Engineer: An arginine stands out on this target, at the rim of a hydrophobic patch. The protein is the alkaline phosphatase synthesis transcriptional regulatory protein PhoP from Methanosarcinales, paired with a 65-residue minibinder.

Target: MPLINVVDDDESIRFMLKLILERAGYDVVEAESGEECLEKFDSIRPDLILLDIKMTGIDGWDVCKQIKERIPAILIPISMLSGMKTEGDLRRSFEYAHADAHIKKPFDRRELLDTVKILLEKSSRS

Starting binder: MEELKKYIKKFIDLIDENEEFDGSFYEFMSFRMEVKKEGEDPEVVDKKLIKKLKELIEEIKKELQ

Predicted complex (target, then binder):
């Protein structure tokens, strides 16, 4: 079962995403901060990361960039999940952070699940 | 927070059975974003979110009848 790391400092969002993803057949591990995500990354090794941008401490763009720099030979898909929605925000997610997707809040359930499925399918074809 | 999680679970269980209510999920997410912008105490925010969830759950149950 694919393991998804949900990284968001809002407990209600993490709980809701966990429910949705678990019922879709995924395993979920949570992180409350970007720092926690980075500290545990090597031990957890998720198949996909859903990552909020605006968090206390290190922001999601820098988290994504650091993960992508650590394991260039192993591509773990990362989707940003954030209320940040300007053209500049999207450009920063893809060009600076090298994210694989950017899901805007609010999102619908279908958009979330479709994006996760597509990203996991692409990474398995390496 | 435990009471909020209870209603989130009820809501997700209900929509999970009926994809036609994905619009209700989007409506809750939009409402949540508006409430969070106000910067109120977490307990006040939780109460507002619970009230909204109860309203949405009741609307869905009526449509399923």
């Amino acid at each position: 079962m694919p393991l998804i790391n949900v990284v968001d400092d809002d407990e209600s969002i993490r709980f809701m995403l966990k429910l949705i993803l678990e019922r879709a057949g995924y395993d979920v591990v949570e992180a409350e901060s970007g720092e926690e995500c980075l500290e545990k990354f090597d031990s957890i090794r998720p198949d996909l990361i859903l990552l909020d941008i605006k968090m206390t401490g290190i922001d999601g763009w820098d988290v994504c960039k650091q993960i992508k720099e650590r394991i260039p030979a192993i591509l773990i898909p990362i989707s940003m999940l954030s209320g940040m929605k300007t053209e500049g925000d999207l450009r920063r997610s893809f060009e600076y952070a090298h994210a694989d997707a950017h899901i805007k809040k609010p999102f619908d359930r279908r958009e979330l699940l479709d994006t996760v499925k597509i990203l996991l399918e692409k990474s398995s074809r390496s | 927070m435990e009471e909020l999680k209870k209603y989130i679970k009820k809501f997700i269980d209900l929509i999970d059975e009926n994809e036609e209510f994905d619009g209700s999920f989007y409506e809750f997410m939009s409402f949540r974003m508006e409430v969070k912008k106000e910067g109120e105490d977490p307990e006040v925010v939780d109460k507002k979110l619970i009230k909204k969830l109860k309203e949405l759950i009741e609307e869905i149950k009526k449509e399923l009848q």

How do they meet?

Analyst: The structures and effects on binding described here all come from computation, not measurement. That arginine, Arg109, forms salt bridges with binder Asp16 and Asp22. The binder's first helix lays Ile8 and Ile12 across target Phe15, Met16, Leu19 and Ile20. Its second helix brings Phe25, Tyr26 and Met29 onto a surface running from target Met16 to Pro106 and Phe107.

Engineer: With that as the working design, what does I8M do in the first helix?

Analyst: Predicted affinity holds steady. Methionine rests against target Ser12, Phe15 and Met16 just as isoleucine does, while binder Met29 loses contact with target Ile13. Either hydrophobic shape seems to fit, and Ile8 stays.

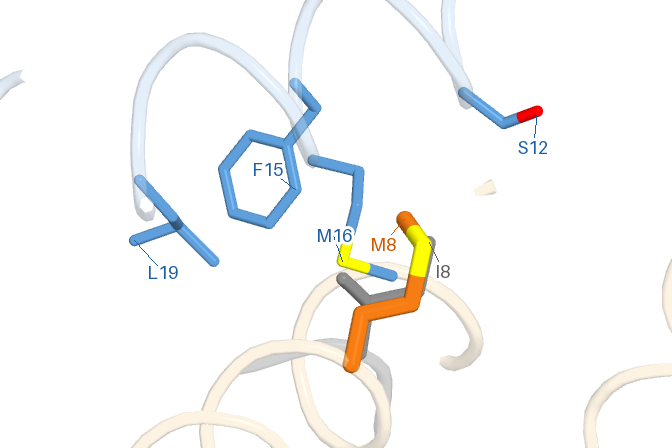
I8M beside target Ser12, Phe15, Met16 and Leu19, with the old side chain gray, the new one orange and target residues blue. Each close-up shows one of several predicted models, with close polar atoms joined by dashes; the discussion ignores those that don't recur across predictions.

Engineer: What about S30Y, in the second helix?

Analyst: There is no appreciable predicted change. Serine only grazes target Pro106, and tyrosine lies against it. Aromatic rings often pair well with proline, but this added contact brings no evident benefit, so Ser30 remains.

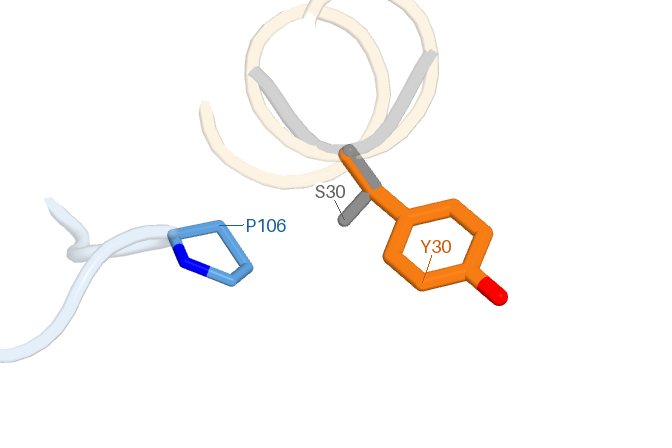
S30Y next to target Pro106.

Engineer: And K9A, in the first helix?

Analyst: Predicted affinity is about the same. Lysine leans on target Leu19 but puts its positive charge near target Arg23. Alanine removes that charge and only brushes target Phe15 and Leu19. Lost packing may offset the relieved repulsion, and the working design keeps Lys9.

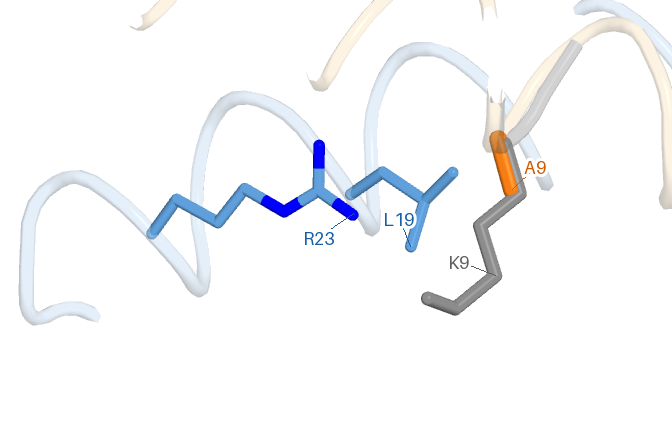
K9A near target Leu19 and Arg23.

Engineer: How does D16Q fare, in the loop between those helices?

Analyst: It comes out level in predicted affinity and is not adopted. The salt bridge to target Arg109 disappears, and glutamine lies against target Arg23 instead. That bridge appears replaceable.

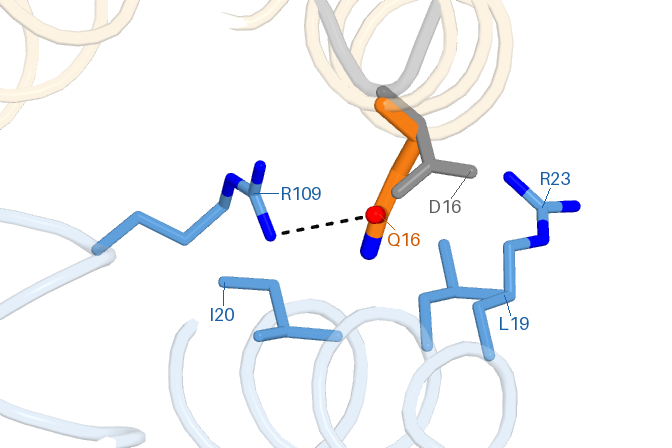
D16Q with target Leu19, Ile20, Arg23 and Arg109.

Engineer: What happens with L4E, early in the first helix?

Analyst: Neither a predicted gain nor a loss, so Leu4 stays. Glutamate turns a glancing contact with target Ser12 into a hydrogen bond. Meanwhile binder Ile12 and Phe25 lose contact with target Met16, and binder Met29 with target Ile13, which may cancel any benefit.

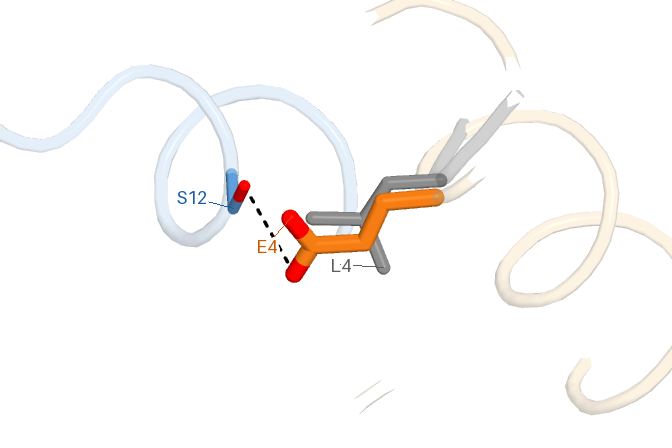
L4E beside target Ser12.

Engineer: And D22S, in the second helix?

Analyst: Predicted affinity hardly moves. Aspartate's salt bridge to target Arg109 is gone, and serine makes no lasting contact with the target. This bridge also looks dispensable on its own, though Asp22 is retained.

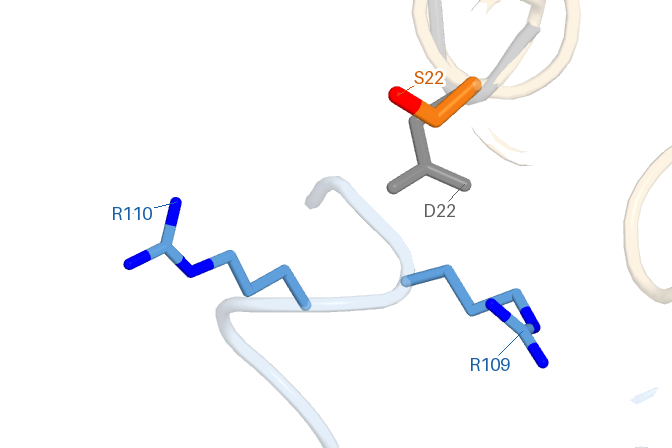
D22S near target Arg109 and Arg110.

Engineer: F25Y adds a hydroxyl in the same helix. What follows?

Analyst: Predicted affinity falls. Phenylalanine nestles among target Met16, Ile20, Phe107, Asp108 and Arg109. Tyrosine keeps only Ile20 and Arg109, and binder Tyr26 also loses target Phe107. The hydroxyl probably lacks room or a polar partner in this largely greasy spot, displacing the ring. Phe25 stays.

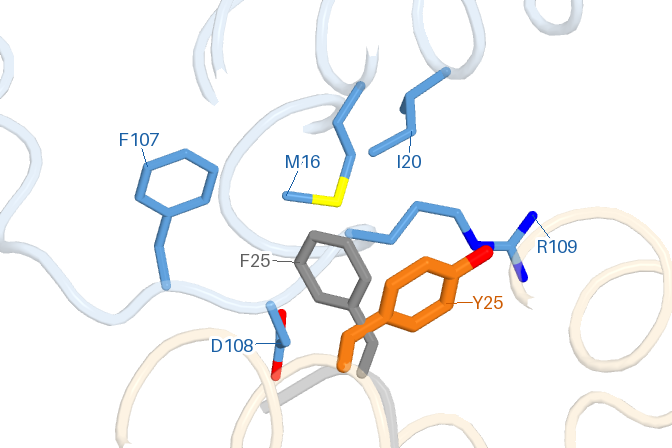
F25Y among target Met16, Ile20, Phe107, Asp108 and Arg109.

Engineer: What about Y26L, next door?

Analyst: The variant matches the working design in predicted affinity and is set aside. Leucine preserves tyrosine's contacts with target Pro106 and Phe107 and also reaches Asp108, suggesting that covering this target loop does not require an aromatic ring.

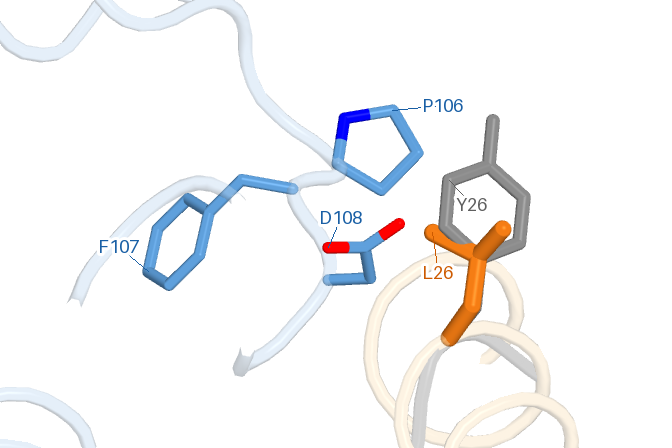
Y26L against target Pro106, Phe107 and Asp108.

Engineer: What does D22M do?

Analyst: It gives a predicted loss and is dropped. Methionine lies along target Arg109 where aspartate forms a salt bridge. Since serine gives up that bridge without penalty, the likelier problem is a larger, nonpolar side chain at this charged edge.

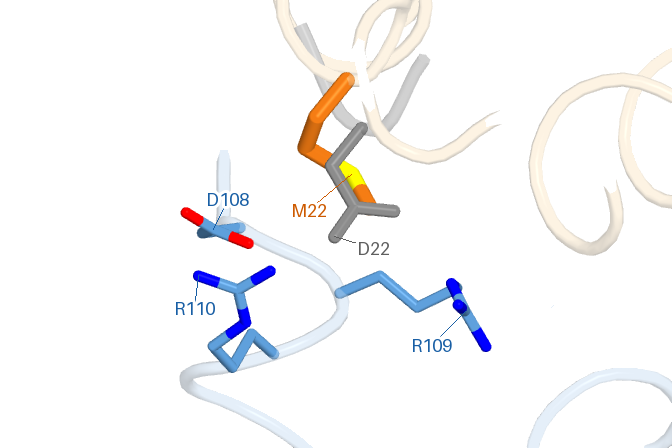
D22M near target Asp108, Arg109 and Arg110.

Engineer: And E17D, which shortens an acidic side chain in the loop?

Analyst: Predicted affinity rises, and this becomes the working design. Glutamate has no consistent target contact, and aspartate merely skims target Arg109 and Arg110. The neighbours change more: binder Asp16 trades its salt bridge with Arg109 for a backbone hydrogen bond, and binder Asn18 gains a backbone hydrogen bond to the same arginine. The shorter side chain may help the loop settle there, outweighing a new approach of like charges between binder Glu2 and target Glu11.

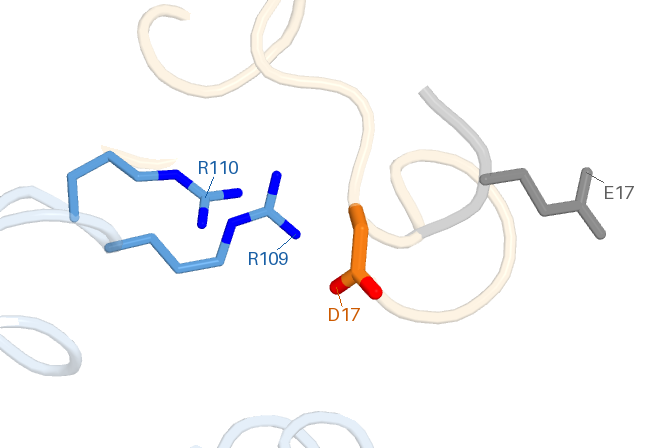
E17D near target Arg109 and Arg110, with the old binder laid onto the new pose.

Engineer: On that background, what does M1K do at the binder's amino terminus?

Analyst: The result is a predicted loss, so Met1 stays. Methionine rests on target Glu11 and Ser12, whereas lysine scarcely reaches Glu11 despite its opposite charge. Binder Lys9 also comes near target Arg23, and binder Asp16 loses its backbone hydrogen bond to target Arg109. Both lost packing and a shifted pose could contribute.

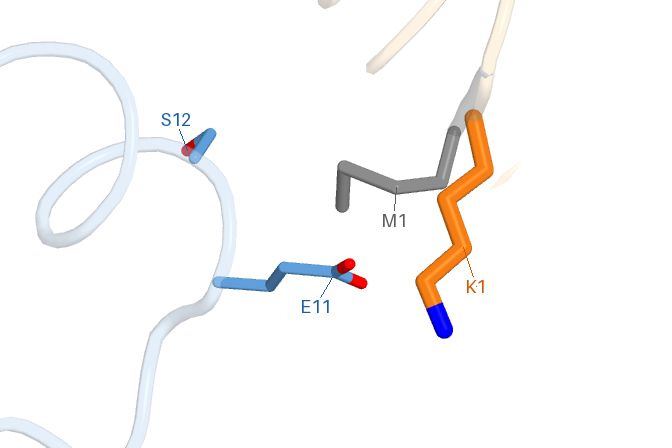
M1K beside target Glu11 and Ser12.

Engineer: How about K9R?

Analyst: Predicted affinity is essentially unchanged, and Lys9 remains. In the current working design, lysine lies against target Phe15 and Leu19, and arginine does likewise, presumably through its similar hydrocarbon stem. A salt bridge appears between binder Glu19 and target Arg110, without apparent benefit.

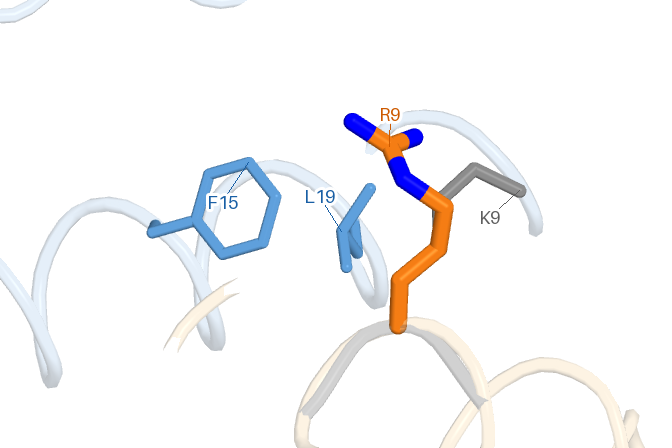
K9R against target Phe15 and Leu19.

Engineer: And N18D, in the loop?

Analyst: It is neutral for predicted affinity and is not carried forward. Aspartate keeps asparagine's backbone hydrogen bond to target Arg109. That bond plausibly depends little on the side chain, and the added charge finds no salt bridge.

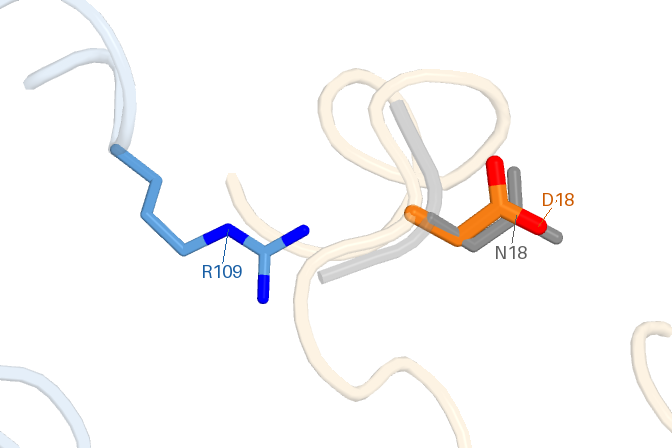
N18D beside target Arg109.

Engineer: Y26F removes a hydroxyl from the second helix. What is the effect?

Analyst: Predicted affinity stays level, so Tyr26 is kept. Phenylalanine still covers target Pro106 and Phe107 and adds Asp108, while binder Glu19 again pairs with target Arg110. As with leucine, nonpolar coverage seems sufficient.

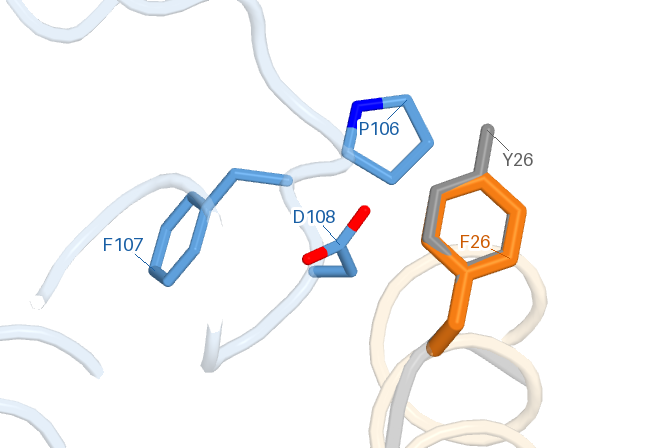
Y26F against target Pro106, Phe107 and Asp108.

Engineer: What about D22H?

Analyst: Predicted affinity falls, and Asp22 stays. In this working design, aspartate bridges to target Arg109 and Arg110, while histidine only grazes Arg109. Binder Asp16 and Asn18 lose their backbone hydrogen bonds to Arg109, and binder Ile15 loses contact with it too. New salt bridges, from binder Asp16 to Arg109 and binder Glu19 to Arg110, evidently do not compensate. Together with serine and methionine, this suggests that position 22 tolerates bulk poorly.

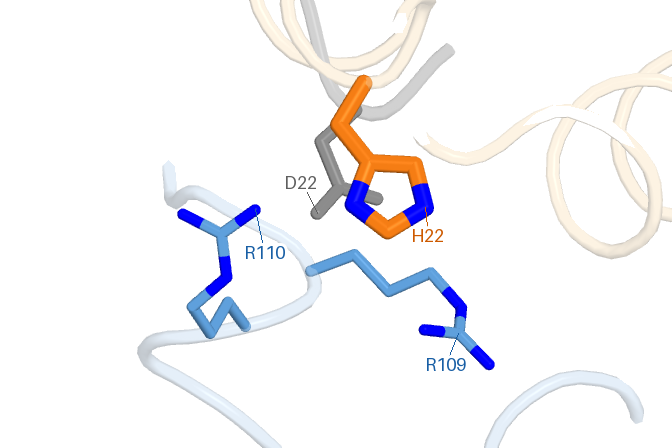
D22H near target Arg109 and Arg110.

Engineer: And R32M, farther along the second helix?

Analyst: It brings a predicted gain and joins the working design. Arginine forms a salt bridge with target Asp10 and touches target Ile13, but sits near the positive charge of target Lys105. Methionine gives up the bridge, removes that repulsion and lies against target Ile13 and Met16.

Nearby, binder Met33 reaches target Ile13, and binder Lys36 settles against target Asp10 and hydrogen-bonds to target Ser12. Binder Glu2 is no longer close to target Glu11, though binder Ile12 loses target Met16 and binder Met29 loses target Ile13. Hydrophobic fit and reduced repulsion may both help, but this variant cannot separate them.

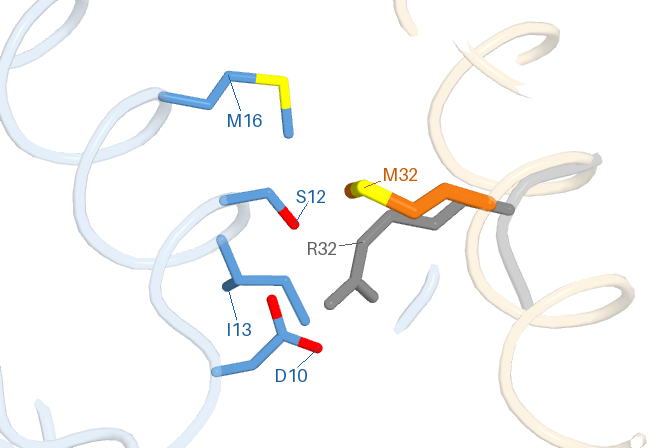
R32M with target Asp10, Ser12, Ile13 and Met16.

Engineer: Which design is best overall?

Analyst: E17D+R32M, which has higher predicted affinity than the starting binder and a confidently modelled interface.

Its sequence is: MEELKKYIKKFIDLIDDNEEFDGSFYEFMSFMMEVKKEGEDPEVVDKKLIKKLKELIEEIKKELQ

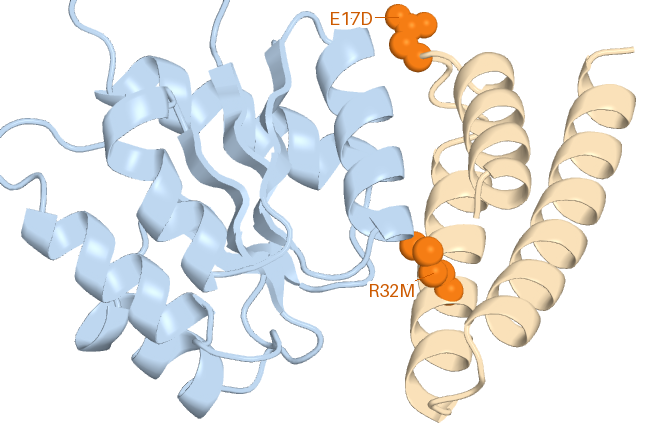
The whole final complex, with the target pale blue, the binder pale orange and the E17D+R32M side chains as orange spheres.

Engineer: So what does this target want from a binder?

Analyst: The predictions favor a hydrophobic centre with a polar rim. Binder Ile8 and Ile12 cover target Phe15, Met16, Leu19 and Ile20, while binder Phe25, Tyr26, Phe28, Met29, Met32 and Met33 cover the surface from target Ile13 and Met16 to Pro106 and Phe107. Binder position 25 favors phenylalanine over tyrosine, and position 32 methionine over arginine. Positions 8 and 26 accept the other hydrophobic side chains tried.

At the rim, binder Lys5, Asp13 and Lys36 pair with target Glu11, Arg23 and Asp10 respectively, although no variant changes them. Around target Arg109, the predictions favor backbone hydrogen bonds from the binder's loop, aspartate at position 17 and a small polar residue at position 22. They disfavor bulk at 22, a hydroxyl on the ring at 25 and lysine in place of Met1, and they give little reason to pursue extra salt bridges for their own sake.